The target was a DUF2750 domain-containing protein.

Target sequence: MSKRENTEKLNETLSWLKKRRNIVKALLDGETVEFFDDEGYHVCFASIESDELMKTLHHYRSVSVVQPVNAANDLIWKALPDVRFIAMDFNKDWYGYKNSIHPEDFGWMLDDGKEHRIVPIPEEMFWLLPKFSENKWKKSLLVRPSNV

Starting minibinder: SLTPEEKHKLRLSAVDIPFNNQLKQAKKRNGGKLTEEDEKEITAMHQMMVDHYYKKYEREKKEEAAQ

The predicted pose of the binder on its target:
Amino acid sequence: MSKRENTEKLNETLSWLKKRRNIVKALLDGETVEFFDDEGYHVCFASIESDELMKTLHHYRSVSVVQPVNAANDLIWKALPDVRFIAMDFNKDWYGYKNSIHPEDFGWMLDDGKEHRIVPIPEEMFWLLPKFSENKWKKSLLVRPSNV
Amino acid sequence: SLTPEEKHKLRLSAVDIPFNNQLKQAKKRNGGKLTEEDEKEITAMHQMMVDHYYKKYEREKKEEAAQ
């Protein structure tokens, strides 16, 4: 195995470990992981049998909460491949959108009427999103990064 | 640009989808049961937003006709 091939395997392994860590962390909140795509919600189940895993995953969640203000964890975008915009309503619920949006009186409205795909983000995924107070919801617009 | 009617339809859609999501989430948090308190609160908030947008639509229609 060449140096290049070994490095590629290690990077692939690291990617799988990051995915597994985040999935297990989401399961700690309700044992159900949901994934958004253009068909809606998909339920993923993972069996967690280890008490050690549960104890260590608590610390991992704390690290995820330290996300920069106004930035989502890249995992939310990877879980929602067709979502280009994410924003919070006045009531602190989050929604994903395929097309551009602007704030309205209670939430966000599509800039045009062509596509109305609004994807509710489950509460189990909110830890991947930045925190905003209710009175700052109009500043919550997140745009999908070009590299994800 | 959008007409008052087109804006009204989009605004109602932007309120109805969160309403249904709020009911679903409240039921999920309470073990598959929607409590009377949650239902009343969510429905009252939704009705307030719908009433607000109907009043706004009537104003926009009047302004359009005055031009």

All structures and binding outcomes described here were predicted by computation, and none was measured in the lab.

## Mutant 1: R11E

The R11E change was predicted to hurt binding badly. In the starting design, Arg11 on the binder's first helix lay against the target's Glu104 and formed a salt bridge with it. The mutant could not be placed reliably on the target, plausibly because the swap turned that attraction into repulsion. The starting sequence remained the working design.

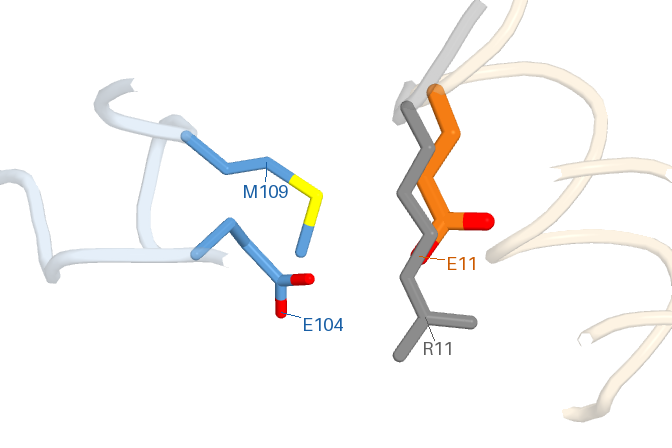
R11E laid onto the earlier pose, with the old side chain gray, the new one orange, and target Glu104 and Met109 blue. Only one of the repeated predictions is pictured each time, with dashes for its possible hydrogen bonds; the text counts only contacts that most of the models share.

## Mutant 2: Q22R

Incorporating Q22R was expected to boost affinity. Gln22, on the first helix, had only grazed target Asn91 and Asp93, whereas the longer arginine packed against Asn91. Its positive charge may also have suited the nearby aspartate. Elsewhere, binder Leu2 came to rest on target Gly113. The swap entered the working design.

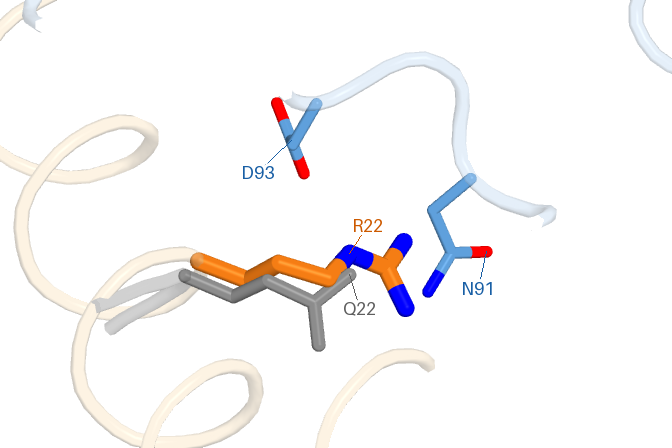
Q22R beside target Asn91 and Asp93.

## Mutant 3: Y53G+K56V

With Y53G+K56V, the binder was modelled as far poorer than the working design. On the second helix, Tyr53 had rested on target Asp105 and Phe106, while Lys56 paired with Asp105. No dependable complex emerged. Losing the ring, losing the charge or loosening the helix with glycine could each have contributed, and neither swap was kept.

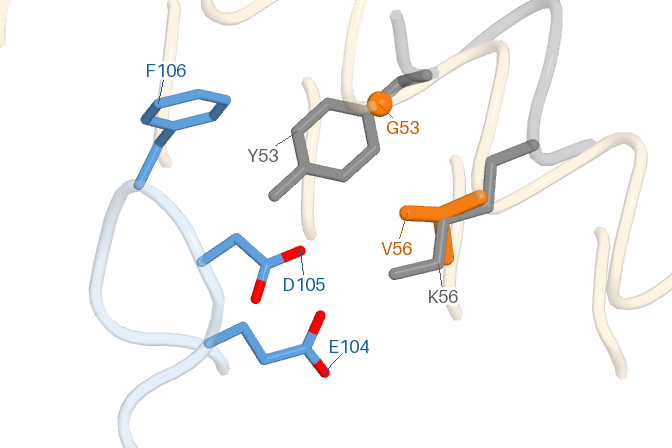
Y53G+K56V beside target Glu104, Asp105 and Phe106.

## Mutant 4: R22Q+Q25F

On R22Q+Q25F, predicted binding went down sharply. Binder Arg22 had contacted target Asn91, and binder Gln25 had lain against target Glu123. The mutant's placement was uncertain, and it was dropped. Because the starting design had docked with Gln22, suspicion fell mainly on Phe25, a bulky nonpolar ring beside an acidic patch.

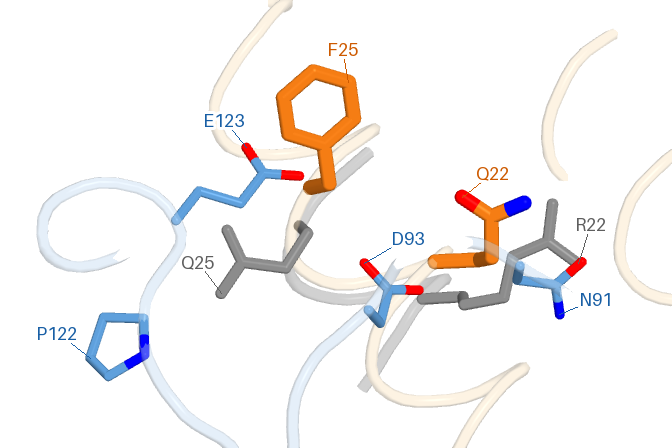
R22Q+Q25F laid onto the earlier pose, near target Asn91, Asp93, Pro122 and Glu123.

## Mutant 5: A14R

The A14R change helped predicted binding. Ala14, on the first helix, had scarcely reached the target. Arginine formed a salt bridge with target Asp89, hydrogen-bonded to Tyr97 and the Trp108 backbone, and packed against Met109. Its length and hydrogen-bond donors apparently suited a polar site that alanine left empty.

Binder Arg22 also gained a salt bridge to target Asp93, although binder Leu2, Leu10 and Pro18 lost some packing. A14R was carried forward.

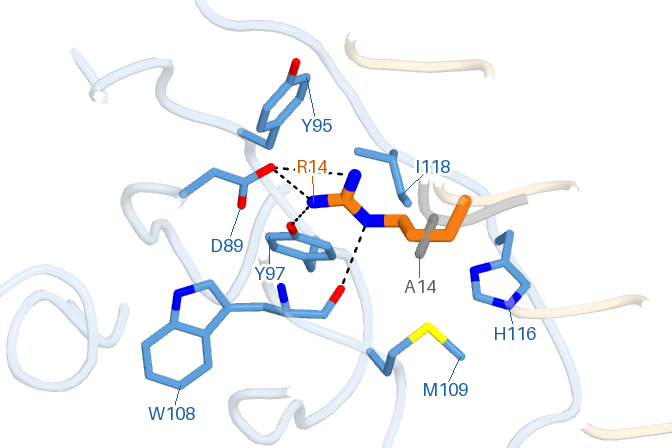
A14R among target Asp89, Tyr97, Trp108, Met109 and their neighbours.

## Mutant 6: R11K+N21D

Incorporating R11K+N21D was expected to reduce affinity greatly. Binder Arg11 had paired with target Glu104, and binder Asn21 had hydrogen-bonded to target Tyr95. Lysine kept the charge with less reach, while aspartate brought negative charge toward an already acidic surface. Either could have mattered, but there was no trustworthy pose to consult, and both were discarded.

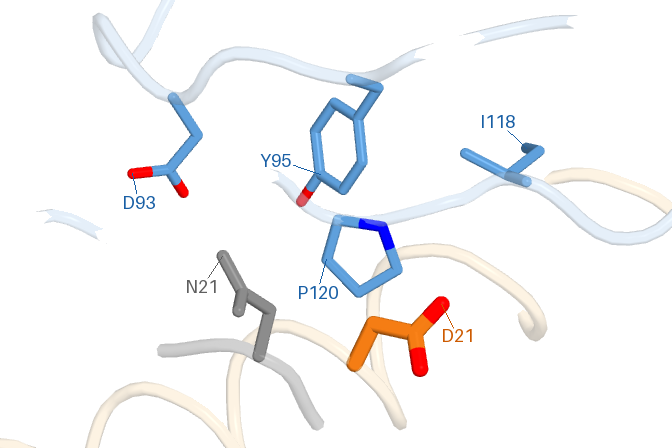
N21D near target Asp93, Tyr95, Ile118 and Pro120.

## Mutant 7: R11Q+R22E

R11Q+R22E gave a predicted poorer binder than the working design. Binder Gln11 held target Glu104 by a hydrogen bond in place of the salt bridge. Binder Glu22 hydrogen-bonded to target Asn91, but put a negative charge beside Asp93, the arginine's former partner. A worse charge match was the likely cause, and both arginines stayed.

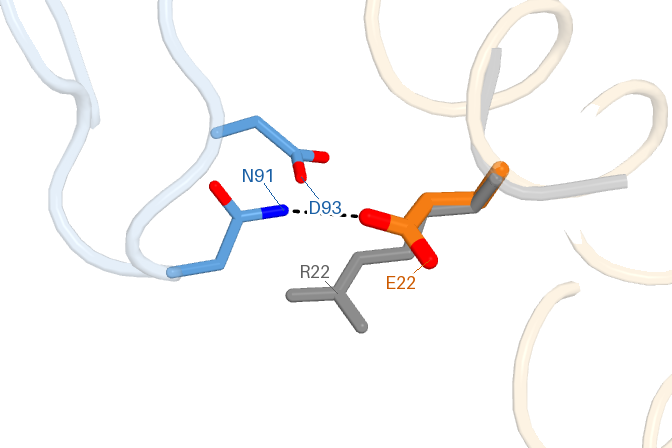
R22E beside target Asn91 and Asp93.

## Mutant 8: P18V+Q25A

With P18V+Q25A, computed binding went up. Binder Val18 packed on target Tyr95, which the proline had only brushed, while binder Ala25 gave up most of the contact with target Glu123. Binder Arg14 also settled against target Gly107 and Trp108. Removing a proline may have steadied the first helix, though neither swap was tested alone. Both joined the working design.

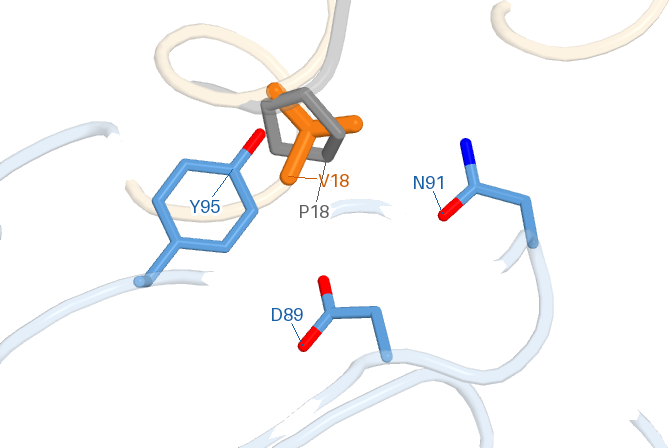
P18V near target Asp89, Asn91 and Tyr95.

## Mutant 9: N21V+M45Y+K56R

The N21V+M45Y+K56R change was neutral for predicted binding. Binder Val21 lost the hydrogen bond to target Tyr95 but still lay against Tyr95 and Pro120. On the second helix, Tyr45 covered target Phe90 and Asn91 as methionine had, and Arg56 kept the salt bridges to target Glu104 and Asp105. The replacements seemed to do much the same jobs, and none was adopted.

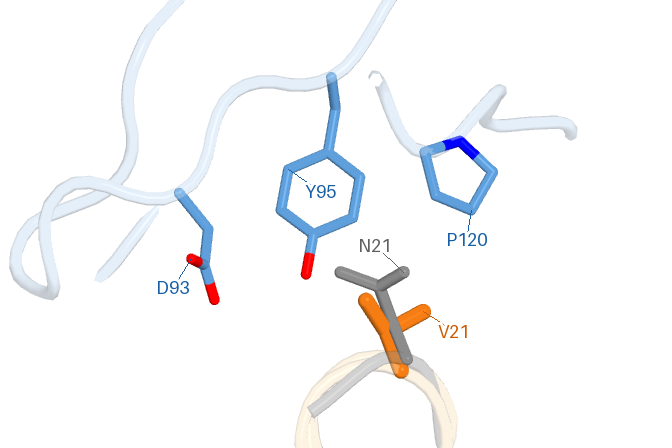
N21V near target Asp93, Tyr95 and Pro120.

## Mutant 10: S13A

Incorporating S13A was not expected to alter affinity. Ser13, on the first helix, had only skimmed target Glu115, and alanine made no consistent contact. The hydroxyl appeared to contribute little, and the working design was left as it was.

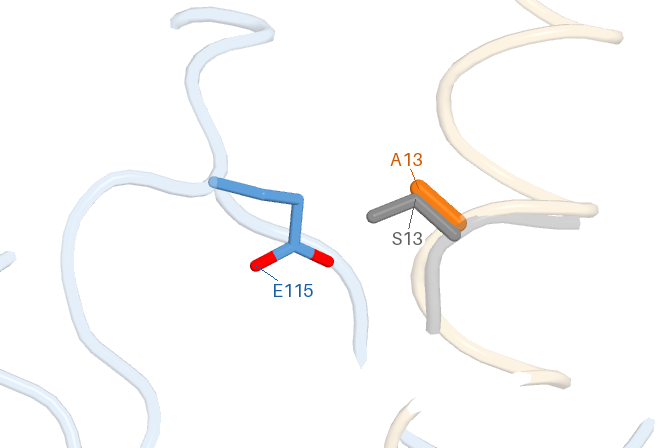
S13A beside target Glu115.

## Mutant 11: L2K+K56R

With L2K+K56R, the binder was modelled on par with the working design. In its N-terminal loop, Lys2 traded leucine's packing on target Gly113 for a faint contact with Asp111. Binder Arg56 again paired with target Glu104 and Asp105, suggesting that either basic side chain served there. Neither swap was retained.

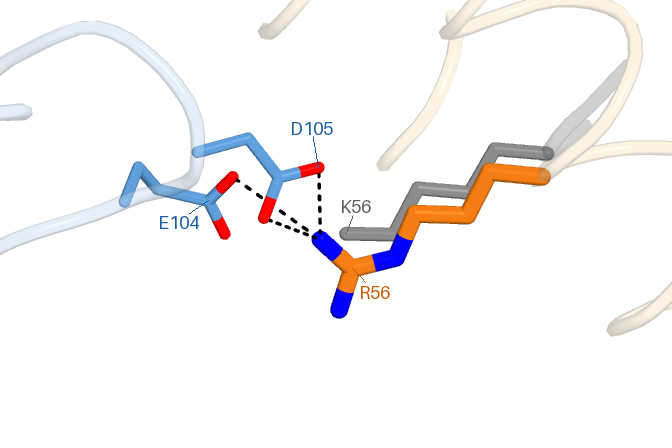
K56R beside target Glu104 and Asp105.

## Mutant 12: I17F

On I17F, predicted binding stayed put. Ile17, on the first helix, had hardly met target Ile118, whereas phenylalanine spread across Tyr95, Ile118 and Pro120. However, binder Arg14 lost its packing on target Gly107 and Trp108, and binder Leu10 left target Glu115. Those losses may have offset the ring's gains, and the working design kept Ile17.

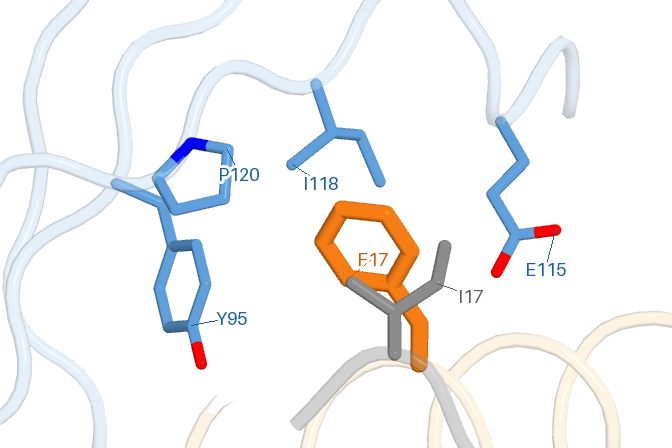
I17F among target Tyr95, Glu115, Ile118 and Pro120.

## Mutant 13: V18Y+R22Q+R29H

The V18Y+R22Q+R29H change was predicted to hurt binding severely. Along the first helix, Val18 had sat on target Tyr95, Arg22 had lightly touched target Asn91 and Asp93, and Arg29 had paired with target Glu123. The mutant found no convincing position and was set aside. Crowding by tyrosine and the loss of positive charge were both plausible causes.

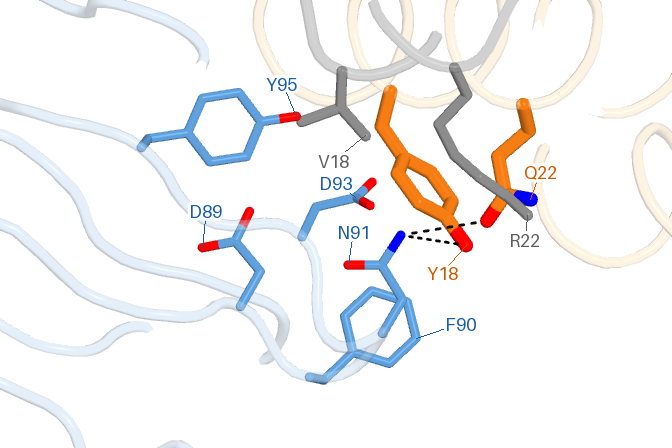
V18Y+R22Q near target Asp89, Phe90, Asn91, Asp93 and Tyr95.

## Mutant 14: R14A+K24E+A25Q

Incorporating R14A+K24E+A25Q was expected to reduce affinity. Binder Ala14 forfeited the arginine's network with target Asp89, Tyr97 and the Gly107 to Met109 stretch. Binder position 24 made no lasting contact either way, and Gln25 regained packing on target Glu123. The loss of Arg14 was the likeliest explanation, given its earlier benefit alone, though the other swaps may have contributed. None was kept.

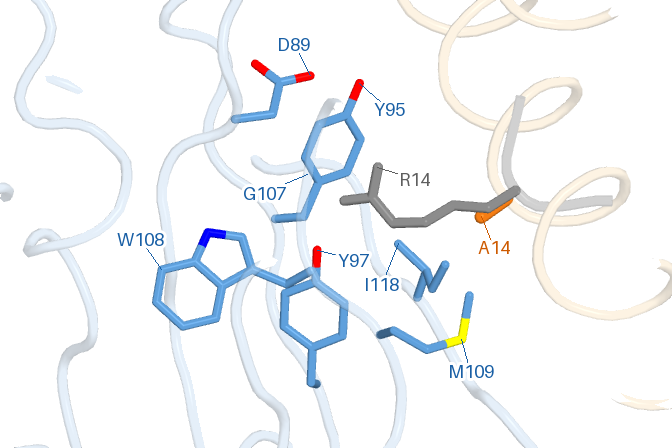
R14A among target Asp89, Tyr97, Gly107, Trp108, Met109 and their neighbours.

## Mutant 15: R22V+M48F

R22V+M48F gave a predicted far poorer binder than the working design. Binder Arg22 had been only loosely engaged, while Met48 on the second helix had lain against target Phe106. Valine removed a charge and favors helices less, and a rigid ring might not have fitted where flexible methionine did. Without a reliable pose the cause stayed unresolved, and the pair was dropped.

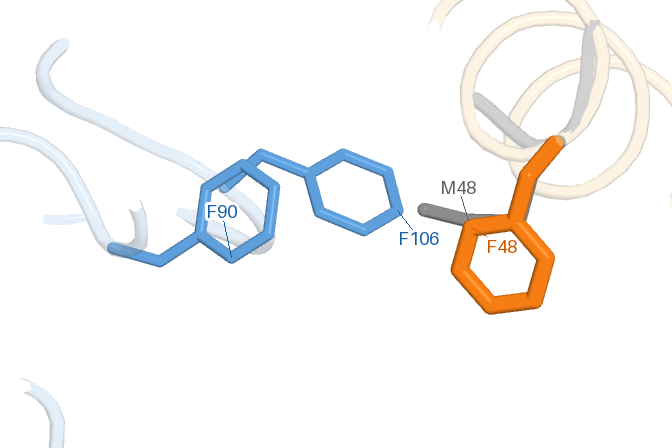
M48F laid onto the earlier pose, beside target Phe90 and Phe106.

## Mutant 16: S1K+R22Q+A25K

With S1K+R22Q+A25K, computed binding held level. Binder position 1 stayed free of steady contacts, Gln22 hydrogen-bonded to target Asp93, and binder Lys25 formed salt bridges with target Asp93 and Glu123. That lysine may have replaced the charge removed about one helical turn away. Binder Arg14 exchanged some of its packing partners, and the working design stood unchanged.

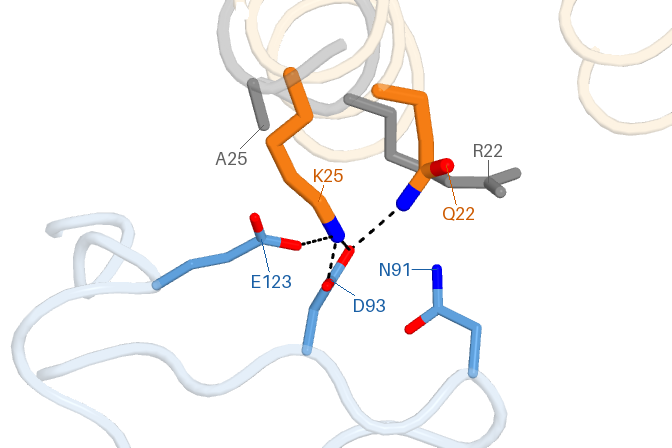
R22Q+A25K near target Asn91, Asp93 and Glu123.

## Mutant 17: L2R+S13A+I17F

The L2R+S13A+I17F change helped predicted binding. Binder Arg2 hydrogen-bonded to the backbone of target Asp111, replacing leucine's contact with Gly113. Binder Phe17 covered target Tyr95, Glu115, Ile118 and Pro120, while binder Ala13 remained marginal. S13A and I17F had each been neutral alone, which pointed to Arg2 or to an effect of the combination. All three were carried forward.

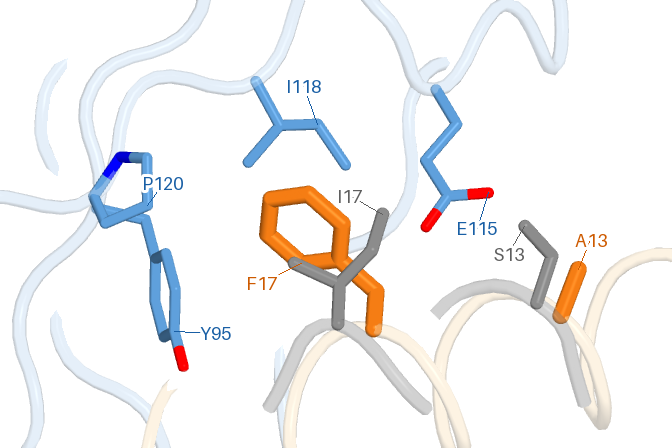
S13A+I17F near target Tyr95, Glu115, Ile118 and Pro120.

## Mutant 18: L10Q+Y53F

Incorporating L10Q+Y53F was expected to reduce affinity. Binder Gln10 still met target Gly113, and binder Phe53 still rested on target Asp105 and Phe106, although binder Phe17 slipped away from target Glu115. The contacts explained little. Leucine's nonpolar surface or tyrosine's hydroxyl may have mattered, and both original residues stayed.

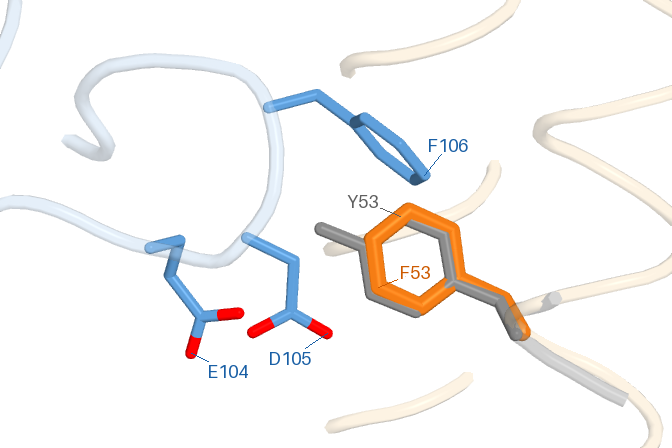
Y53F beside target Glu104, Asp105 and Phe106.

## Mutant 19: L10W+R11Y+N21L

With L10W+R11Y+N21L, the binder was modelled as much poorer than the working design. Binder Trp10 spread beyond target Gly113 onto His102, Met109 and Asp111. However, binder Tyr11 lost the salt bridge to target Glu104, binder Leu21 lost the hydrogen bond to target Tyr95, and binder Phe17 left target Tyr95 and Pro120. The added bulk apparently could not repay those losses, and the swaps were rejected.

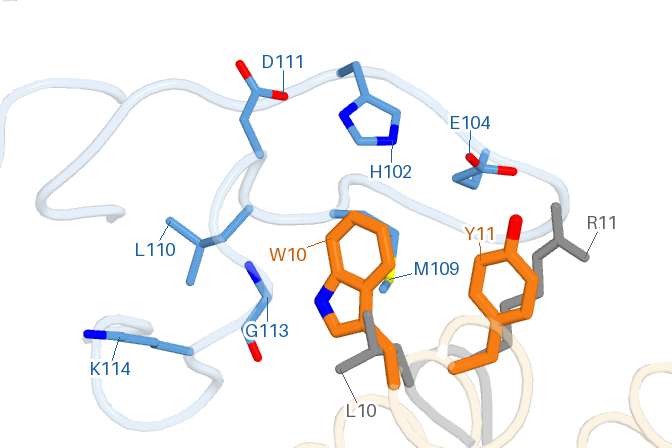
L10W+R11Y near target His102, Glu104, Met109, Asp111 and Gly113.

## The resulting design and what the target favored

The best design was mutant 17, which carried L2R+S13A+A14R+I17F+P18V+Q22R+Q25A relative to the start. It was predicted to bind far better than the starting minibinder, with a confidently modelled interface.

Final sequence: SRTPEEKHKLRLARVDFVFNNRLKAAKKRNGGKLTEEDEKEITAMHQMMVDHYYKKYEREKKEEAAQ

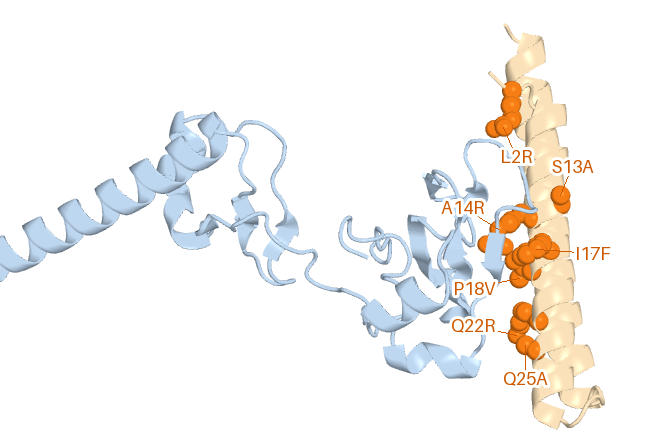
The whole final complex, with the target pale blue, the binder pale orange, and side chains that differ from the start as orange spheres.

The predictions favored a first helix that offered positive charges to the target's acidic surface. The best supported were binder Arg11, paired with target Glu104, and binder Arg14, reaching target Asp89, Tyr97 and the Trp108 backbone. Binder Arg22 helped near target Asn91 and Asp93, though it was not a firm contact in the final complex and glutamine was tolerated alongside Lys25. Binder Lys28 and Arg29 paired with target Glu124 and Glu123, and binder Arg2 reached the target's Asp111 backbone, but none was tested alone.

Packing centred on two patches. Target Tyr95, Ile118 and Pro120 accommodated binder Phe17, with asparagine or valine acceptable at binder position 21 and valine at position 18. Target Phe90 and Phe106 took the second helix's Met45, Met48 and Met49, with tyrosine tolerated at 45. Beside them, binder His52, Tyr53 and a lysine or arginine at 56 held the target's Asp105 and Phe106 loop.

The predictions argued most directly against an acid at binder position 11. Mutants with acids at 21 or 22, new aromatic rings at 10, 11, 18, 25 or 48, or replacements for Arg14 or Tyr53 also fared poorly, although those swaps always came with others. Overall, the modelled target favored long basic side chains at its acidic sites and moderate bulk on its nonpolar patches, and extra contact alone did not ensure better predicted binding.